# Nanobody variants against a fluoroacetyl-CoA-specific thioesterase-like protein

The target was a fluoroacetyl-CoA-specific thioesterase-like domain-containing protein from Candidatus Thermoplasmatota.

Target sequence, possibly a single domain: MLEPGLECEDEFLVTEKHAVDFMGGPGVLSTPSMISMMEEVAWACVEDKLPEGQTTVGVYVCVEHRKPALVGSTVRVKARLTEVQGRLLTFHVEVRLGEDIVGVGEHRRFVIDKDRFLASLR

Starting nanobody, numbered sequentially like the target: QVQLQESGGGLVQPGGSLRLSCAASGLTSSYIVLGWFRQAPGKEREFVAMIRRYGGRTDYADSVKGRFTISRDNGKNTVYLQMDSLKPEDTAVYYCAAGRLGKLPATSEERYDSWGQGTQVTVSS

All structures and binding effects described here were computed, not measured.

## Variant 1

As a result of S29K/S30F/T58Q, much predicted affinity was lost. In the starting nanobody, Ser29 and Ser30 of CDR1 rested against target Glu47 and Asp48, while Thr58 of CDR2 lay at the fringe. The variant found no reliable pose, so the responsible replacement could not be identified. The start remained the running best.

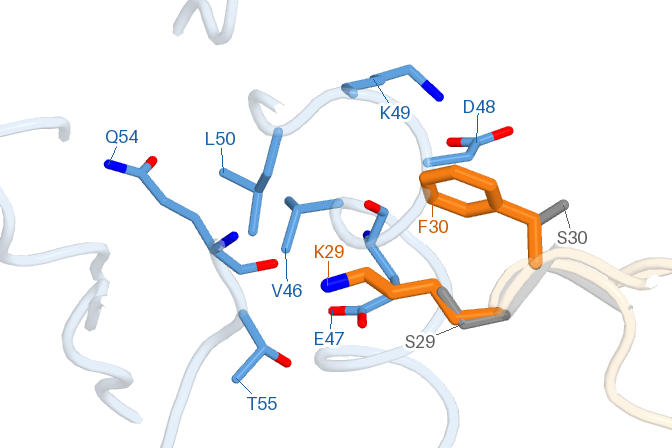
S29K and S30F overlaid on the earlier pose near target Glu47 and Asp48, with old side chains gray, new ones orange and target residues blue. These views use one predicted model apiece and draw its polar contacts as dashes; the text goes by what most predictions agree on, which may be fewer bonds.

## Variant 2

Upon S29R/I32V, the complex was predicted to form more readily. Arg29 hydrogen-bonded to the target backbone at Glu47, Leu50 and Gln54 and lay against Glu47 and Asp48. Val32 only grazed target Trp43 and Ala44, where isoleucine had packed. Arginine's reach and multiple hydrogen-bond donors plausibly explained the gain, although it was not tested alone. This variant became the running best.

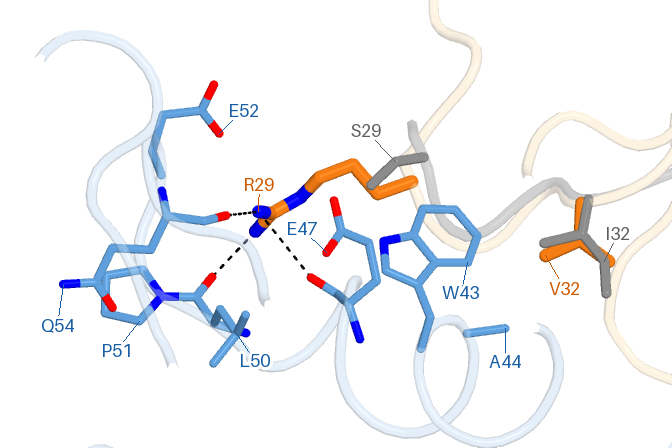
S29R and I32V beside target Trp43, Ala44, Glu47, Leu50 and Gln54.

## Variant 3

It would seem that R29Y/R52L/R111G left predicted affinity far lower, with no dependable pose. Besides Arg29's hydrogen bonds, it removed the salt bridges from Arg52 in CDR2 to target Asp10 and Glu40, and from Arg111 in CDR3 to Asp10. Withdrawing three positive charges from an acidic surface was the likely cause. The running best stood.

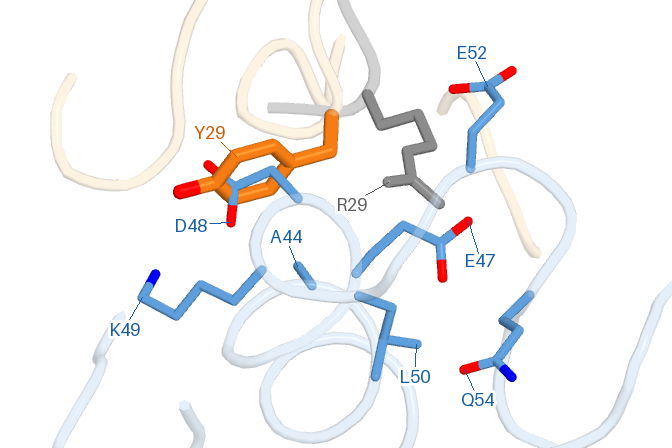
R29Y overlaid on the earlier pose near target Glu47, Asp48, Leu50 and Gln54.

## Variant 4

With L104G/P105L, affinity was gained in the prediction. Both original CDR3 residues had only brushed the target. Now Gly104 hydrogen-bonded through its backbone to target Glu11, Leu105 packed against Leu13 and Thr74, and nanobody Gly102 formed a backbone-to-backbone hydrogen bond with target Glu9. Removing a bulky side chain and a rigid proline may have let the loop settle along this strand. Both replacements were carried forward.

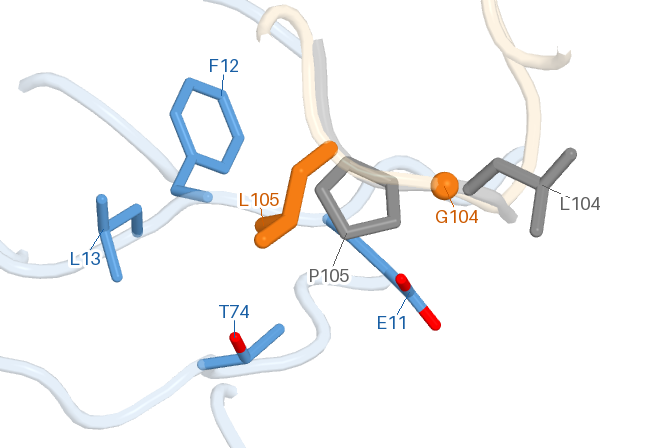
L104G and P105L beside target Glu11, Phe12, Leu13 and Thr74.

## Variant 5

Upon R53S/G55R/D113A, the modelled complex formed more readily. In CDR2, Ser53 gave up most of arginine's contact with target Trp43, and Arg55 just reached Ser36. Position 113 in CDR3 had no lasting contact before or after. Elsewhere, nanobody Arg29 gained a salt bridge to target Glu47, and Leu105 extended its packing to Glu11 and Phe12. The benefit may have been indirect, perhaps including one fewer negative charge near an acidic target. All three entered the running best.

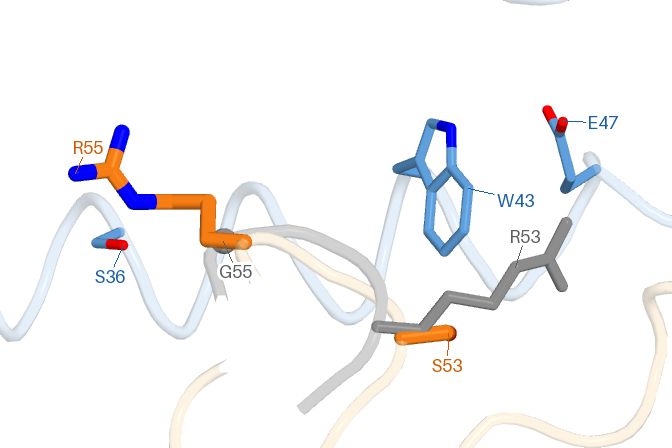
R53S and G55R near target Ser36, Trp43 and Glu47.

## Variant 6

Y54N/T58W/G102Y appeared to leave predicted affinity far lower, and no trustworthy pose emerged. Tyr54 in CDR2 had hydrogen-bonded to target Glu39 and packed against Glu39, Glu40 and Trp43, a span too wide for asparagine. Gly102 had paired with the target backbone at Glu9, while Thr58 was peripheral. Losing the ring or crowding CDR3 could each have contributed. The variant was dropped.

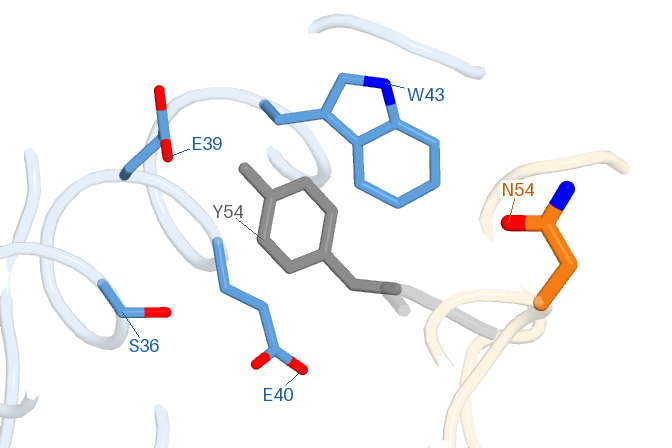
Y54N overlaid on the earlier pose near target Glu39, Glu40 and Trp43.

## Variant 7

As a result of R52N/G102Y, computed affinity fell sharply, again without a credible pose. Short, neutral asparagine could not reproduce Arg52's salt bridges to target Asp10 and Glu40. Tyrosine at 102 may also have disturbed the backbone pairing with target Glu9, but the two effects were not separable. The running best was unchanged.

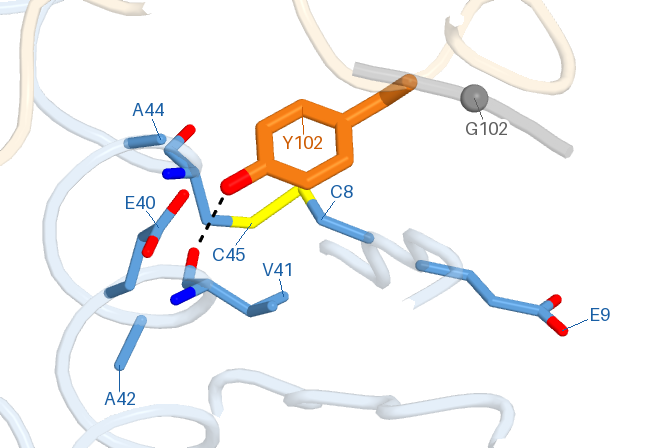
G102Y near target Cys8, Glu9, Val41, Ala44 and Cys45.

## Variant 8

Upon R29S/S53W, the complex was predicted to form less readily. Ser29 kept a hydrogen bond to the backbone of target Glu47 but lost the salt bridge and the bonds to Leu50 and Gln54. Trp53 found no stable contact. New hydrogen bonds from nanobody Tyr54 and Thr58 to target Arg109 and Lys17, respectively, did not compensate. Together with variant 2, this pointed to the value of arginine at 29, and the running best was retained.

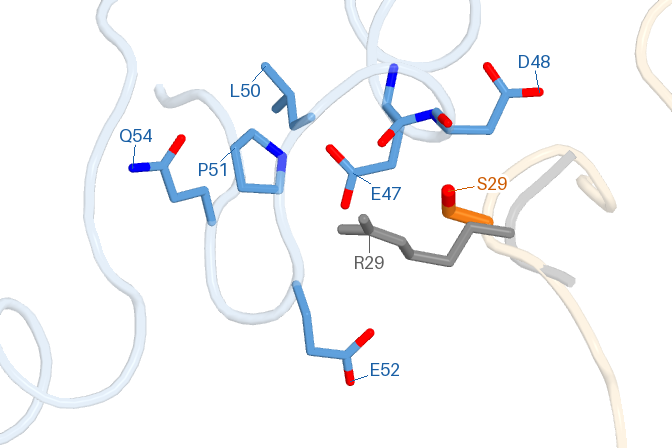
R29S beside target Glu47, Asp48, Leu50 and Gln54.

## Variant 9

It would seem that S30K/Y54N left modelled affinity much lower. Lys30 lay against target Asp48, as serine had, without forming a salt bridge. Asn54 still touched target Trp43 but lost the hydrogen bond to Glu39 and the packing against Glu39 and Glu40. The missing tyrosine therefore looked the likelier cause. Neither replacement was kept.

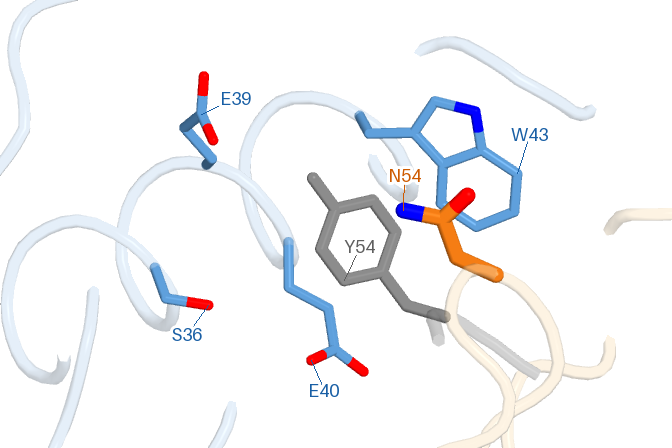
Y54N beside target Ser36, Glu39, Glu40 and Trp43.

## Variant 10

R52T/Y54H brought a large loss of predicted affinity. Thr52 touched target Glu40 but made neither of arginine's salt bridges, and His54 retained only the Trp43 contact, suggesting that a smaller ring could not stand in for tyrosine. Nanobody Gly102 also lost its backbone bond to target Glu9. The running best stayed in place.

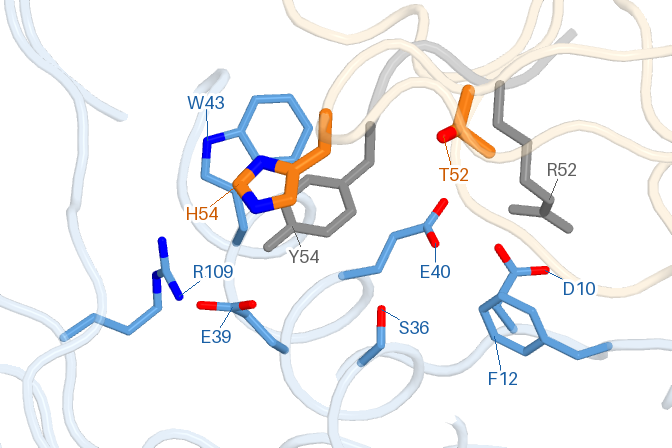
R52T and Y54H among target Asp10, Phe12, Glu39, Glu40 and Trp43.

## Variant 11

Upon S30R/G102N/L105E, the computed complex formed far less readily. Arg30 merely rested on target Asp48, and Asn102 preserved the backbone pairing with Glu9 while adding a hydrogen bond. Glu105 hydrogen-bonded to target Thr74 but gave up leucine's packing on Glu11, Phe12 and Leu13. A carboxylate near this acidic strand may have been costly, although the contacts did not fully explain so large a drop. The variant was set aside.

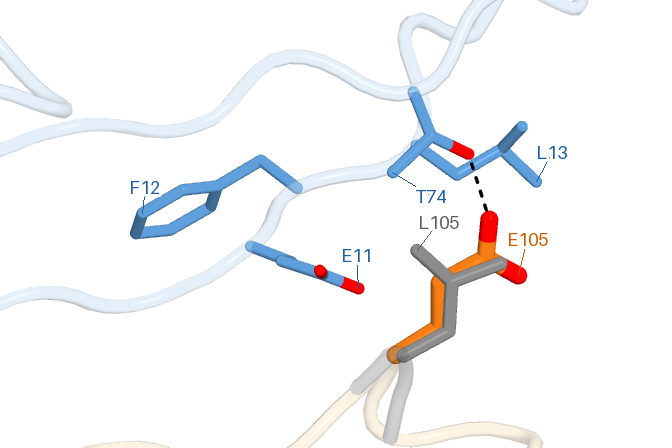
L105E beside target Glu11, Phe12, Leu13 and Thr74.

## Variant 12

S30D/L105A seemed to leave predicted affinity lower. Asp30 placed a negative charge close to target Asp48, and nanobody Arg29 lost its salt bridge to Glu47. Ala105 made a backbone hydrogen bond to target Glu11 but lacked leucine's packing. Repulsion and reduced contact were both plausible causes. The running best held.

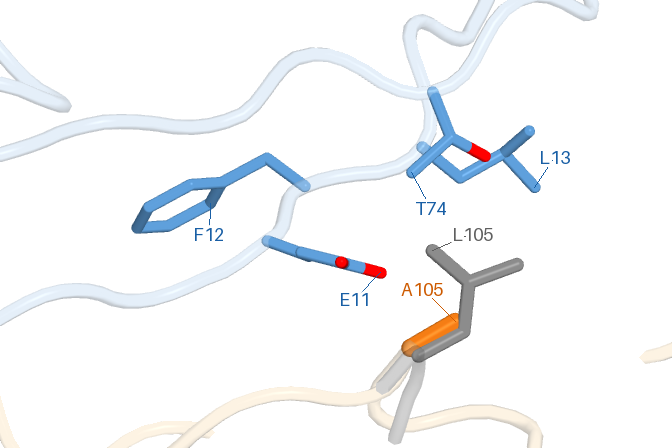
L105A near target Glu11, Phe12, Leu13 and Thr74.

## Variant 13

As a result of Y31I/R57A, predicted affinity was gained. Position 31 in CDR1 made no persistent contact either way, and Ala57 in CDR2 gave up arginine's hydrogen bond to target His18. Nanobody Arg52 gained packing on target Glu40, and Leu101 on Val41. Arg29 moved its salt bridge from target Glu47 to Glu52 and released Gln54. The replaced residues' own contacts did not explain the gain, which may have reflected a small resettling of the interface. This became the running best.

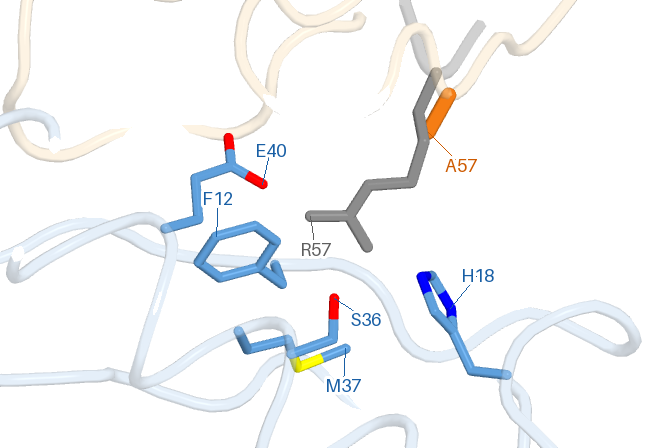
R57A near target Phe12, His18, Ser36, Met37 and Glu40.

## Variant 14

Upon R52Y/R111H, the complex formed less readily in the model. Tyr52 preserved packing on target Phe12 and Glu40, and His111 hydrogen-bonded to Asp10, but the salt bridges from both positions disappeared. Nanobody Gly104 also lost its bond to target Glu11. Packing and neutral hydrogen bonding apparently could not replace charge pairing here. The variant was not kept.

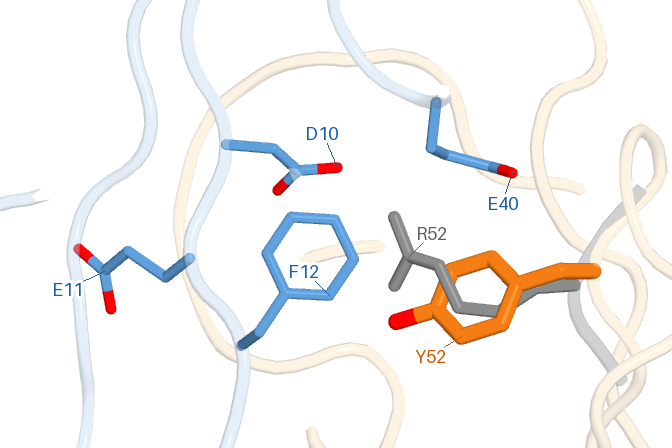
R52Y beside target Asp10, Glu11, Phe12 and Glu40.

## Variant 15

It would seem that R52Q/Y54N/L101F left computed affinity far lower, with no convincing pose. Leu101 in CDR3 had nestled among target Cys8, Asp10, Val41, Ala44 and Cys45, where a rigid ring might fit poorly. However, losing Arg52's salt bridges and Tyr54's ring could have sufficed, so phenylalanine could not be judged separately. The running best remained.

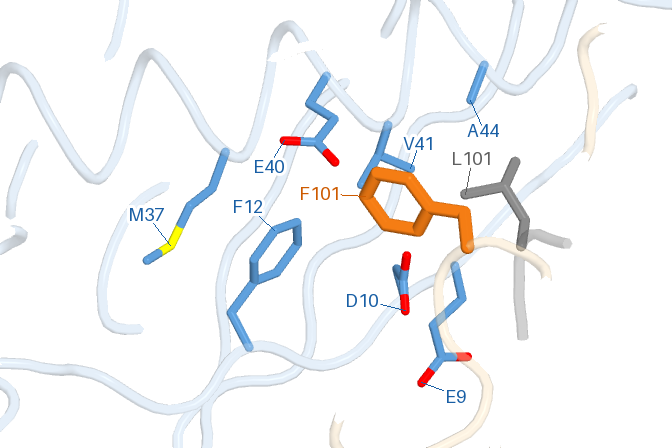
L101F overlaid on the earlier pose near target Asp10, Phe12, Val41 and Ala44.

## Variant 16

With L101M/L105N, predicted affinity was neither appreciably gained nor lost. Met101 kept contact with target Cys8, Asp10 and Ala44 but not Val41 or Cys45, while Asn105 kept Leu13 but not Thr74. Nanobody Gly102 traded its backbone bond with target Glu9 for bonds to Asp10 and Glu11, possibly offsetting the reduced packing. The running best was not displaced.

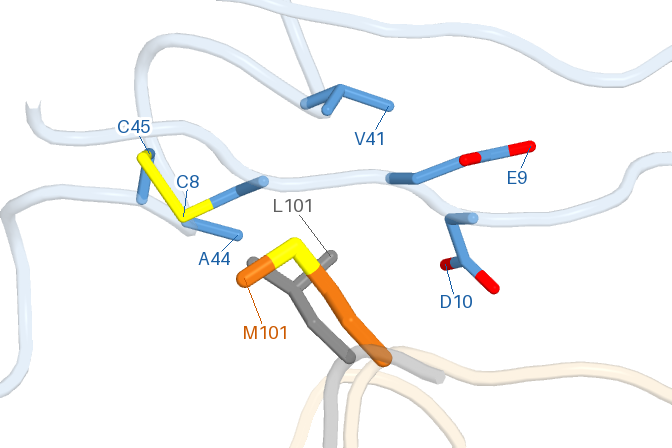
L101M among target Cys8, Asp10, Val41, Ala44 and Cys45.

## The best design and what the target favors

Variant 13 was the best overall, carrying S29R/Y31I/I32V/R53S/G55R/R57A/L104G/P105L/D113A. Its interface was modelled with confidence, and its predicted binding was far better than that of the start.

Final sequence: QVQLQESGGGLVQPGGSLRLSCAASGLTRSIVVLGWFRQAPGKEREFVAMIRSYRGATDYADSVKGRFTISRDNGKNTVYLQMDSLKPEDTAVYYCAAGRLGKGLATSEERYASWGQGTQVTVSS

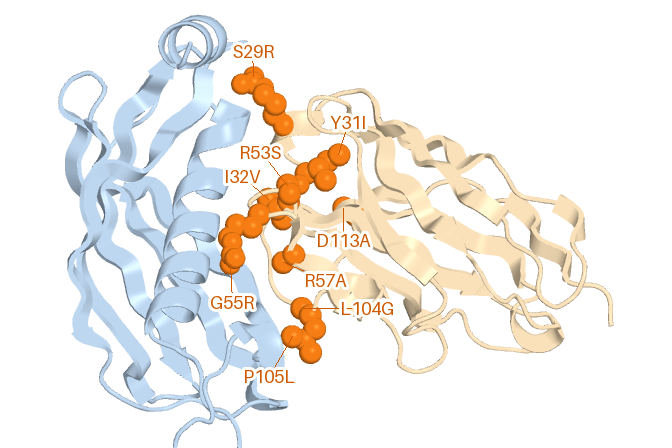
The final complex, with the target pale blue, the nanobody pale orange and side chains that differ from the start as orange spheres.

The predictions favored arginines placed to meet this acidic surface: nanobody Arg52 bridging target Asp10 and Glu40, Arg111 pairing with Asp10, and Arg29 reaching Glu52 and the backbone at Glu47 and Leu50. They also favored tyrosine at nanobody position 54, spanning target Glu39, Glu40 and Trp43. Every variant that replaced Arg29, Arg52, Tyr54 or Arg111 fared worse, although always with other replacements present.

In CDR3, the models favored an aliphatic side chain at 101 for the patch around target Cys8, Val41, Ala44 and Cys45, and glycines at 102 and 104 for backbone bonding along the Glu9–Glu11 strand. Leucine at 105 covered target Leu13 and Thr74, though asparagine there was tolerated alongside Met101.

The predictions argued against acidic residues at nanobody positions 30 and 105, smaller side chains at 54, and possibly bulk at 102. Positive charge alone was not enough: lysine and arginine at 30 formed no salt bridge, and Arg57 proved dispensable. Charge appeared most useful where the side chain could pair with a target carboxylate or donate hydrogen bonds to the backbone.